Editing a nanobody against bacterial dTDP-glucose 4,6-dehydratase

The target, dTDP-glucose 4,6-dehydratase: MLITRSSNNYGPYQYPEKIIPLFITNAVDDQPLPVYGDGRNVRDWLYVDDNCAGIDLVLREGAPGHVYNVGGGNDVQNLDVTRRILALLGKDERLIRFVTDRPGHDRRYAVDCAKLHGLGWAPRISFETGLERTVEWYVTHPEWWRPIKSGEWRAYYQRQYGDLA

The starting nanobody, numbered sequentially rather than by an antibody scheme: EVQLQESGGGLVQAGGSLRLSCAASGSIAGANSAGWYRQAPGKQREVVAVILSNGVPYYVDSVKGRFTISRDNAKNTVYLQMNSLKPEDTAVYYCNVYAYRGGAYEEWGKGTLVTVSS

The predicted pose of the binder on its target:
């Protein structure tokens, strides 16, 4: 039995309630970007292709009974992620809205990937490159995410974040 | 309800240029994005280019460096300048606008045919 534990994934096809696609798609539509607290909570971001490569390597070469962490090595504050998304889109930081923190949502998440590195894996996609690719993907695929963000999802969004508009 | 009408399509030899226009029947100044899509026979409609409310454009890889999207809010028009055309660019081209003002609003044009001969 092999176990993998991945850090925060990001990339194409992520549902827009997750922070990165939420902020990209809100910014495209000139809607507020709700940042919890002061935005200083840190997450490790792992591009989806690197995650898949790490899992594939563990399946092929991992030792039975071991746990392998898969992390991107990209510890970034949520506010910095937000600002990078806005800069890539050429959008004004006045879209940022600080909202009250929620339990469990703001916890720091860091992983030690020494075992996986010992198998020869390392993340190949920098956060700068991966975020740029992700932004471009969402901007050029509105037919995928706009239907998700309509109807009952909007009622959920309003309950979660209140009326920011 | 805003209606969109494309124009500027036609037959052109490979290497040539065309400029597509998408005229809106009403104001598009509040549109959050506008775009051009295309559909070749027997294929799914695909995005070509998107332009955001602030004028920032995005392109798919197959047209980068050859096509330019722009919008003129005063004329309620979206443009697609197509240079260095290839036979693979042959398709019906559709204009699209999207606005969010207390509810989603999306409109599509009827399409204009672009044929690129070898």
């Amino acid at each position: 039995m092999l176990i993998t534990r991945s850090s925060n994934n990001y990339g194409p096809y992520q549902y827009p309630e997750k922070i990165i696609p939420l902020f990209i798609t809100n910014a495209v539509d000139d809607q507020p970007l709700p940042v919890y607290g002061d935005g200083r909570n840190v997450r490790d971001w792992l591009y989806v292709d690197d995650n898949c490569a790490g899992i594939d390597l563990v399946l092929r070469e991992g030792a039975p009974g071991h746990v392998y962490n898969v992390g991107g090595g990209n510890d970034v504050q949520n506010l910095d992620v937000t600002r990078r998304i806005l800069a890539l889109l050429g959008k004004d930081e006045r879209l940022i809205r600080f909202v009250t923190d929620r339990p469990g949502h703001d916890r720091r998440y860091a992983v030690d990937c020494a075992k996986l590195h010992g198998l020869g894996w390392a993340p190949r996609i920098s956060f700068e490159t991966g975020l740029e690719r992700t932004v471009e993907w969402y901007v050029t695929h509105p037919e995928w995410w706009r239907p998700i963000k309509s109807g009952e999802w909007r009622a959920y969004y309003q309950r979660q974040y209140g009326d920011l508009a | 309800e805003v209606q969109l009408q494309e124009s500027g399509g036609g037959l052109v030899q490979a290497g040539g240029s065309l400029r597509l226009s998408c005229a809106a029947s009403g104001s598009i100044a509040g549109a959050n994005s506008a775009g051009w899509y295309r559909q070749a026979p027997g294929k799914q409609r695909e995005v070509v280019a998107v332009i955001l409310s602030n004028g920032v454009p995005y392109y798919v890889d197959s047209v980068k460096g050859r096509f330019t999207i722009s919008r003129d809010n005063a004329k309620n028009t979206v443009y697609l300048q197509m240079n260095s055309l290839k036979p693979e660019d042959t398709a019906v081209y559709y204009c699209n606008v999207y606005a969010y003002r207390g509810g989603a609003y999306e409109e599509w044009g009827k399409g204009t045919l672009v044929t690129v001969s070898s």

All structures, and every gain or loss in binding, were computed rather than measured.

The first mutant, S53R/V56T, altered the binder's CDR2. S53 had hydrogen-bonded to target D30 and K91, while V56 only grazed target L89 and G90. With these edits, predicted binding appeared greatly diminished. No reliable pose emerged, and neither edit could be blamed individually.

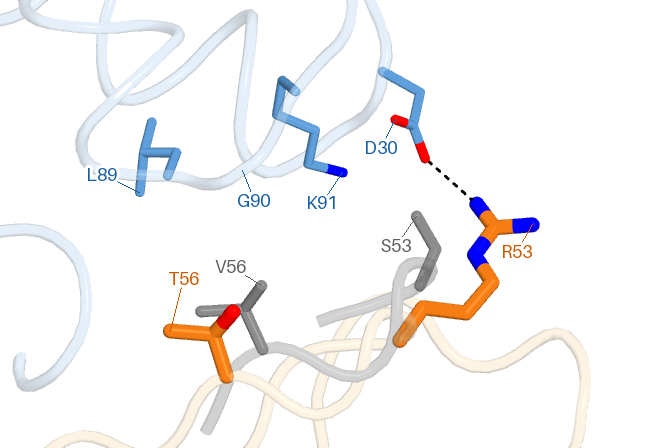
S53R/V56T beside target D30, L89, G90 and K91, with old side chains gray, new ones orange and target residues blue. Only one of the repeated predictions is pictured each time, with dashes for its possible hydrogen bonds; the description keeps to bonds found in a majority of the models.

Y100K replaced a CDR3 tyrosine that lay against target Q31 and R154. The computed verdict on binding was an improvement, and this mutant became the incumbent. The lysine retained only the Q31 contact. Positive charge may have suited the nearby acidic target residues, although no new contact explained the gain.

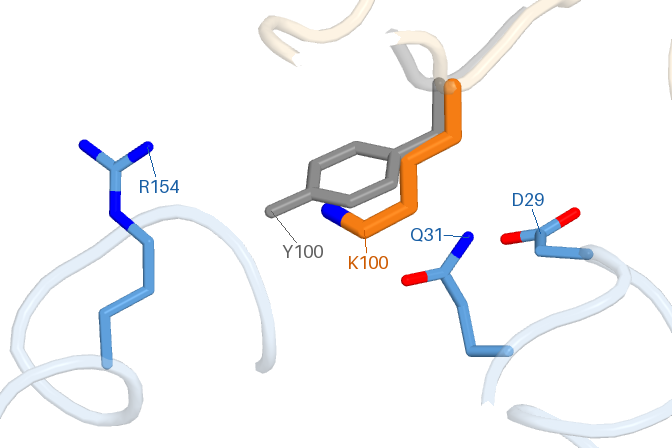
Y100K near target D29, Q31 and R154.

S53H put an imidazole in place of the serine that bonded to target D30 and K91. Swapped into the incumbent, it impaired predicted binding. The histidine merely brushed D30, suggesting that the ring could not reproduce the small hydroxyl's hydrogen-bonding geometry.

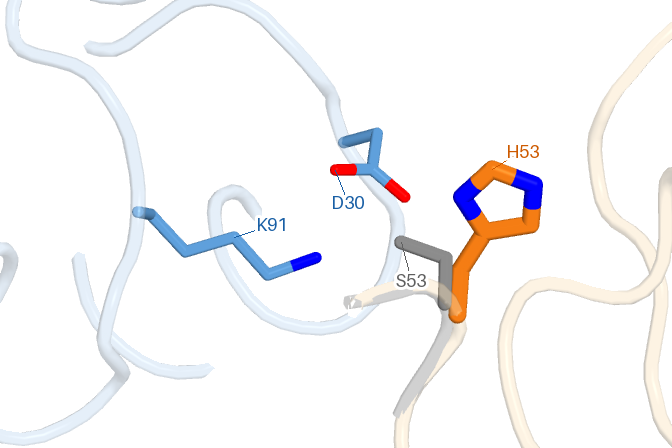
S53H with target D30 and K91.

Y58I/Y98D changed two binder tyrosines. Y58, in CDR2, had hydrogen-bonded to the target's L88 backbone and rested on L89, V135, E136 and V139; Y98, in CDR3, had leaned on target D29 and R146. In the pair's presence, modelled binding appeared much weaker, with no dependable pose. Losing either ring could have been responsible, as could placing a carboxylate near D29.

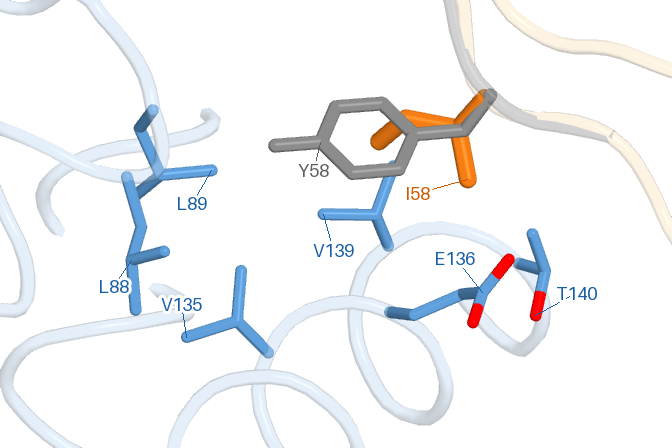
Y58I, overlaid on the earlier design's pose, among target L88, L89, V135, E136 and V139.

L52N altered a CDR2 leucine in light contact with target V28, L89, K91 and V139. The predicted verdict was far worse binding, and the nanobody could not be placed with confidence. A polar amide was probably ill suited to this largely hydrophobic patch, where it would shed water for little return.

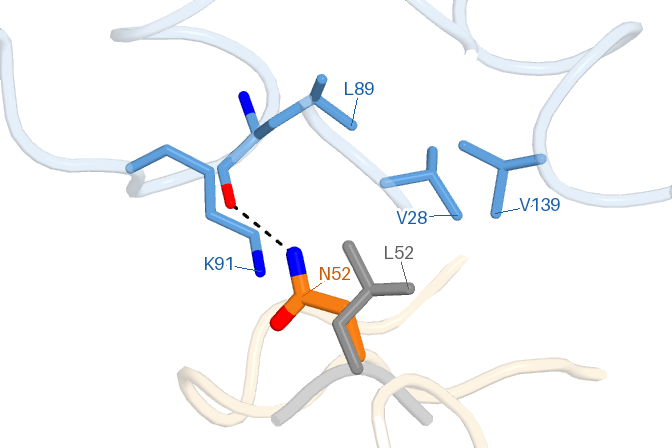
L52N facing target V28, L89, K91 and V139.

Y98R exchanged the binder ring lying on target D29 and R146 for a flexible cation. Introduced into the incumbent, it severely impaired computed binding. There was no trustworthy pose to inspect, but lost ring packing and repulsion from R146 may have outweighed any attraction to D29.

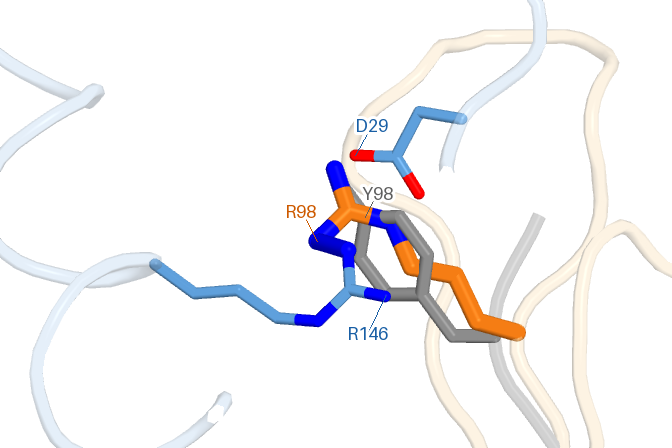
Y98R alongside target D29 and R146.

Y58Q substituted an amide for the tyrosine that bonded to the target's L88 backbone and covered L89, V135, E136 and V139. With glutamine there, predicted binding appeared diminished. The new residue kept only V139, while binder L52 settled against target V28, L89 and K91. That extra packing apparently could not replace a broad aromatic face.

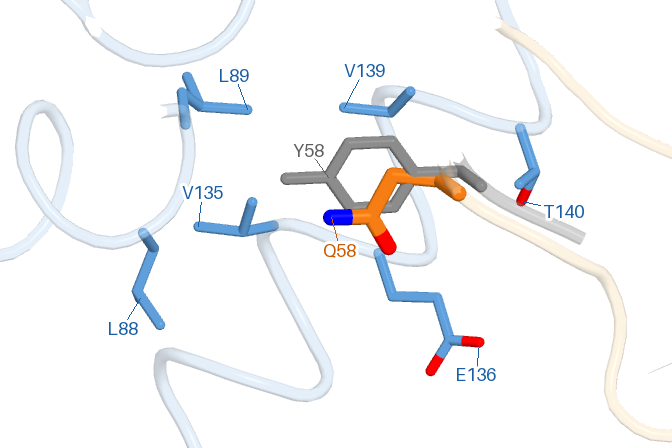
Y58Q amid target L88, L89, V135, E136 and V139.

S53K placed a long, basic side chain where the binder's serine bonded to target D30 and K91. The computed verdict was weaker binding. Lysine found no stable partner, and binder S33 lost its hydrogen bond to target R146. Simply offering D30 a positive charge seemed insufficient, perhaps because K91 was also close.

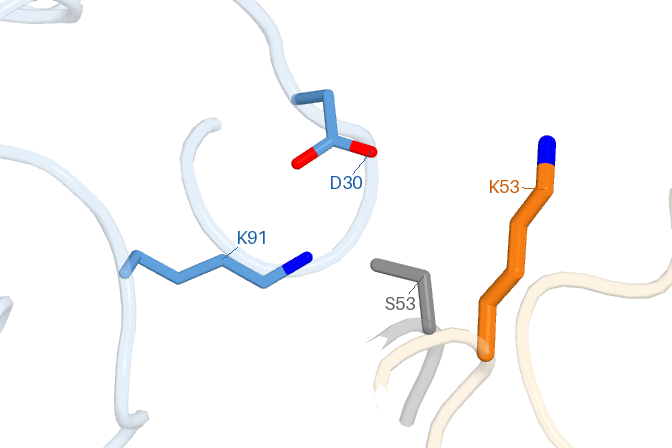
S53K next to target D30 and K91.

N32H changed a CDR1 asparagine that sat against target D29 and hydrogen-bonded to its backbone and to D30. Swapped in, it left predicted binding about the same, and the incumbent stayed. Histidine preserved those interactions, which probably explained the tolerance, and added packing against D30. Elsewhere, binder L52 gained packing against target V28, while binder K100 let go of target Q31.

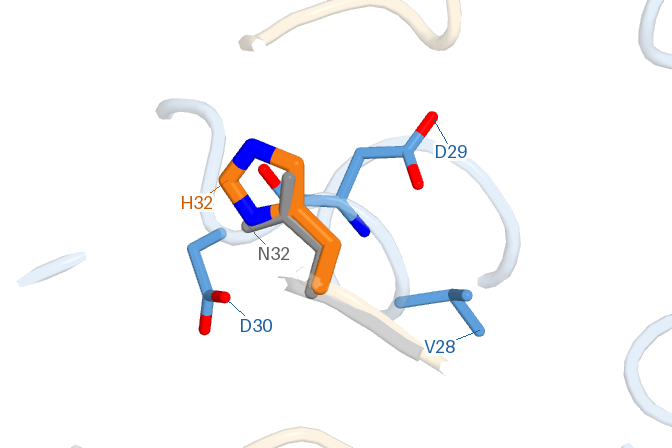
N32H with target V28, D29 and D30.

Y58L put a branched aliphatic group in place of the ring spanning target L88, L89, V135, E136 and V139. In its presence, modelled binding appeared sharply reduced, and no convincing pose was found. Hydrophobicity alone seemed not to satisfy this site; the ring's flat shape or reach probably mattered.

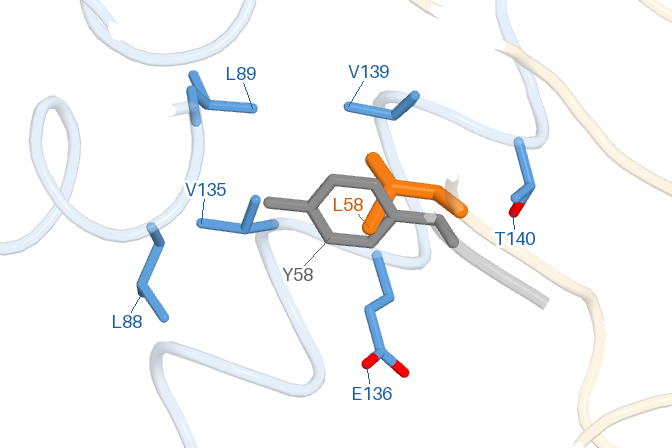
Y58L near target L88, L89, V135, E136 and V139.

Y98T shortened the binder side chain resting on target D29 and R146. The verdict was a large predicted loss. Threonine still met R146 but not D29. Binder N32 traded its hydrogen bonds to the D29 backbone and target D30 for a bond to the D29 side chain, and binder K100 lost target Q31. The tyrosine may therefore have helped position neighbouring residues.

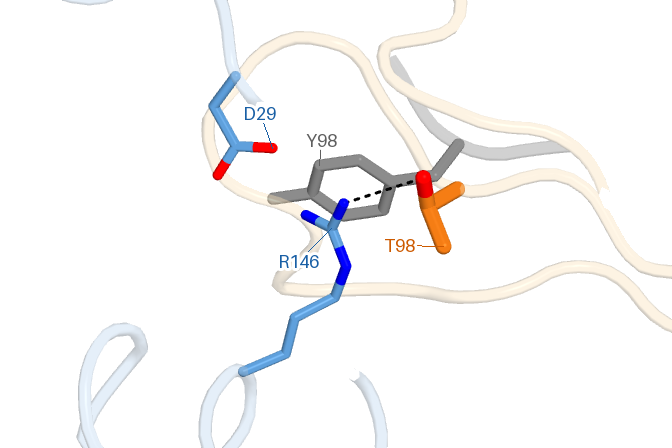
Y98T beside target D29 and R146.

Y98I replaced the same tyrosine, against target D29 and R146, with an aliphatic residue. Placed in the incumbent, it impaired predicted binding. Isoleucine held only R146, and binder N32 lost its contacts with target D29 and D30, again suggesting that the ring supported CDR1.

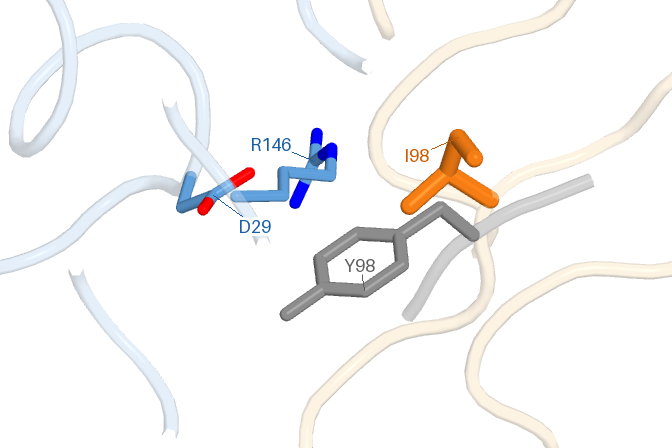
Y98I facing target D29 and R146.

Y58K/Y98I removed both the binder ring over target L88, L89, V135, E136 and V139 and the one on target D29 and R146. With both edits present, computed binding appeared greatly diminished, and the pose was unresolved. Since Y98I alone had cost less, the lysine probably added damage by bringing charge onto a mostly nonpolar surface.

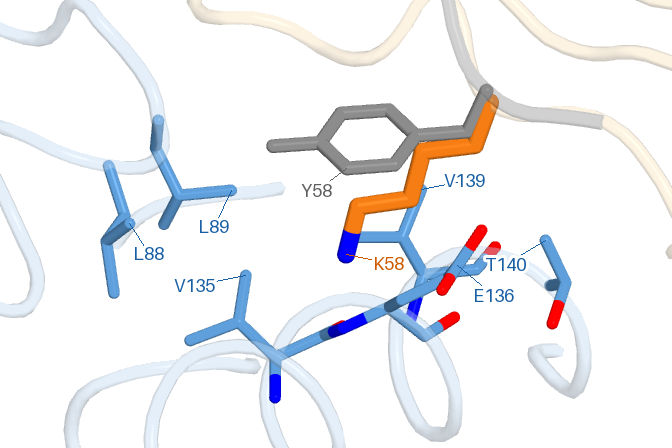
Y58K, superposed on the earlier design's pose, with target L88, L89, V135, E136 and V139.

S33Q/S53R lengthened two binder serines: S33 in CDR1, hydrogen-bonded to target R146, and S53, bonded to target D30 and K91. The predicted verdict was improved binding, and both edits joined Y100K in the incumbent. Q33 kept the R146 bond, reached the target's V139 backbone with another, and packed against P142 and R146. R53 formed a salt bridge with D30.

Around them, binder V50 and Y98 picked up target T140 and P142, respectively, and binder Y58 lost target V135. Binder N32 now bonded to the target's D29 side chain instead of its backbone and D30. Either edit could have driven the gain. Because S53R had also been part of the unfavourable S53R/V56T, its value may have depended on context.

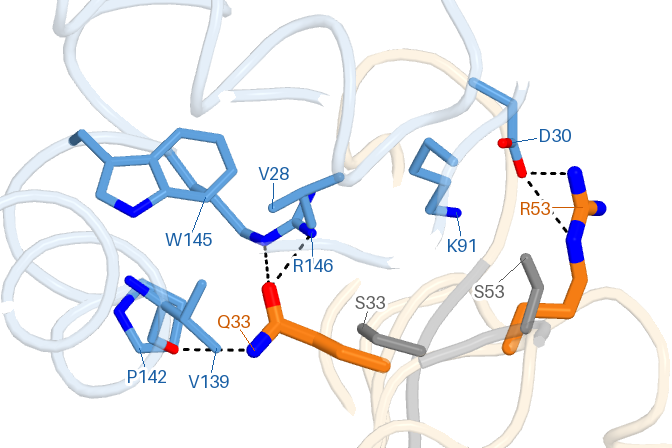
S33Q/S53R among target D30, K91, V139, P142 and R146.

N32H/Q33Y altered adjacent CDR1 residues, with N32 engaging target D29 and Q33 engaging target V139, P142 and R146. Swapped into the incumbent, the pair strongly impaired modelled binding. H32 touched D29 and bonded to target D30, but Y33 retained only P142, which binder Y98 lost. Losing glutamine's hydrogen bonds was the likelier cause, though N32H had been neutral only in an earlier background.

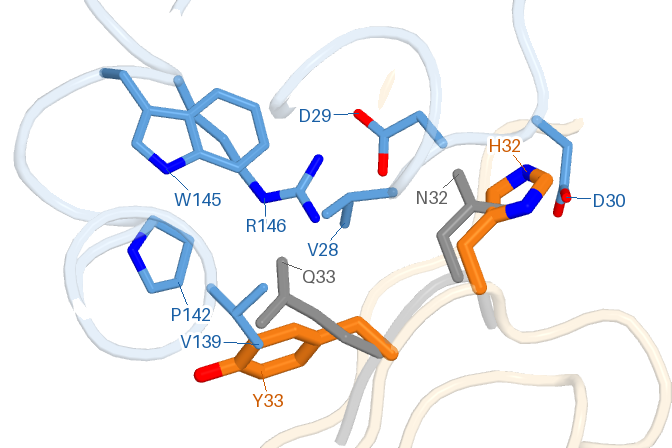
N32H/Q33Y near target D29, D30, V139, P142 and R146.

Q33W put an indole where the binder's glutamine bonded to the target's V139 backbone and R146 and lay against P142. With tryptophan present, predicted binding appeared diminished. W33 kept the backbone bond and P142 but lost R146, and binder Y98 slipped off P142. Binder N32 switched its hydrogen bond from target D29 to D30, while binder Y37 and Y58 gained target E143 and V135, respectively. These additions apparently did not offset the weakened hold on R146.

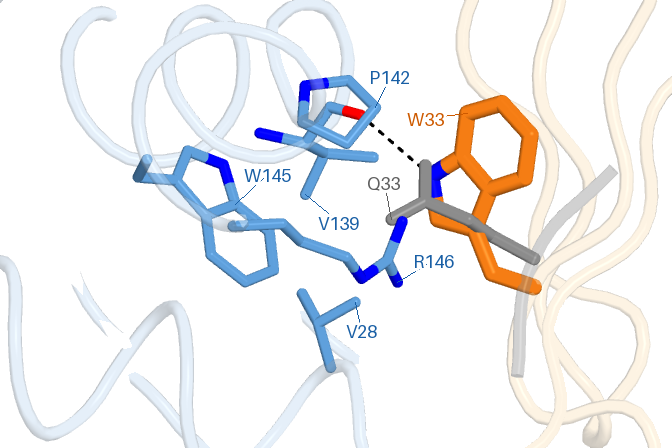
Q33W beside target V139, P142, W145 and R146.

Y58F removed the hydroxyl from the binder tyrosine, which at this stage bonded to the target's L88 backbone and rested on E136 and V139. The computed verdict was improved binding, and the edit was kept. Phenylalanine gave up the hydrogen bond but contacted target L89 and V135 as well as E136 and V139. Freed of its polar anchor, the ring probably seated better on the hydrophobic patch.

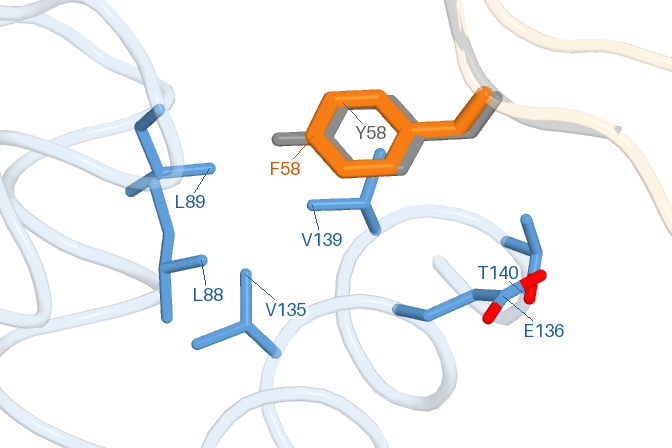
Y58F with target L88, L89, V135, E136 and V139.

The best design carried S33Q/S53R/Y58F/Y100K, had a confidently modelled interface, and was predicted to bind far better than the starting nanobody.

Its sequence: EVQLQESGGGLVQAGGSLRLSCAASGSIAGANQAGWYRQAPGKQREVVAVILRNGVPFYVDSVKGRFTISRDNAKNTVYLQMNSLKPEDTAVYYCNVYAKRGGAYEEWGKGTLVTVSS

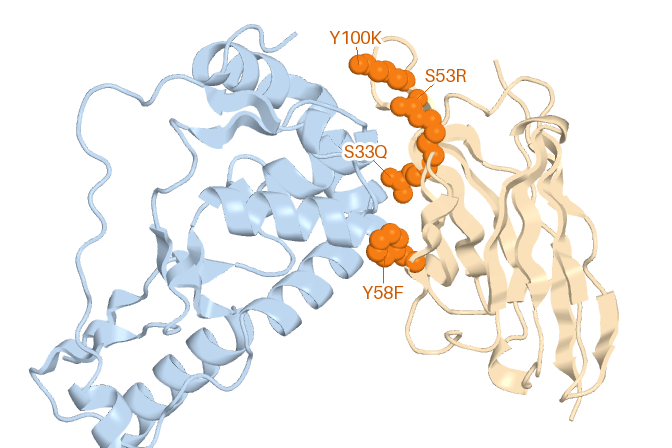
The whole final complex, with the target pale blue, the binder pale orange and the S33Q/S53R/Y58F/Y100K side chains as orange spheres.

Against this target, the predictions favoured aromatic anchors at binder positions 58 and 98. Phenylalanine did best at 58, over target L89, V135, E136 and V139, and tyrosine at 98, finally against target P142 and R146, outperformed every replacement tried. They also favoured leucine at 52 beside target V28 and L89, lysine over tyrosine at 100, and Q33 together with R53, the former bonding to the target's V139 backbone and R146 and the latter pairing with D30.

Binder position 32 accepted asparagine or, in an earlier background, histidine as a hydrogen-bonding partner for target D29. Other contacts were never probed: binder V47 and V50 against the target's V139–T140 stretch, binder N54 on the backbone of target L89 and G90, and binder K64 paired with target E136. The predictions argued against aliphatic, polar or charged replacements for either aromatic anchor, asparagine at 52, bulky rings at 33, and histidine or lysine as lone edits at 53.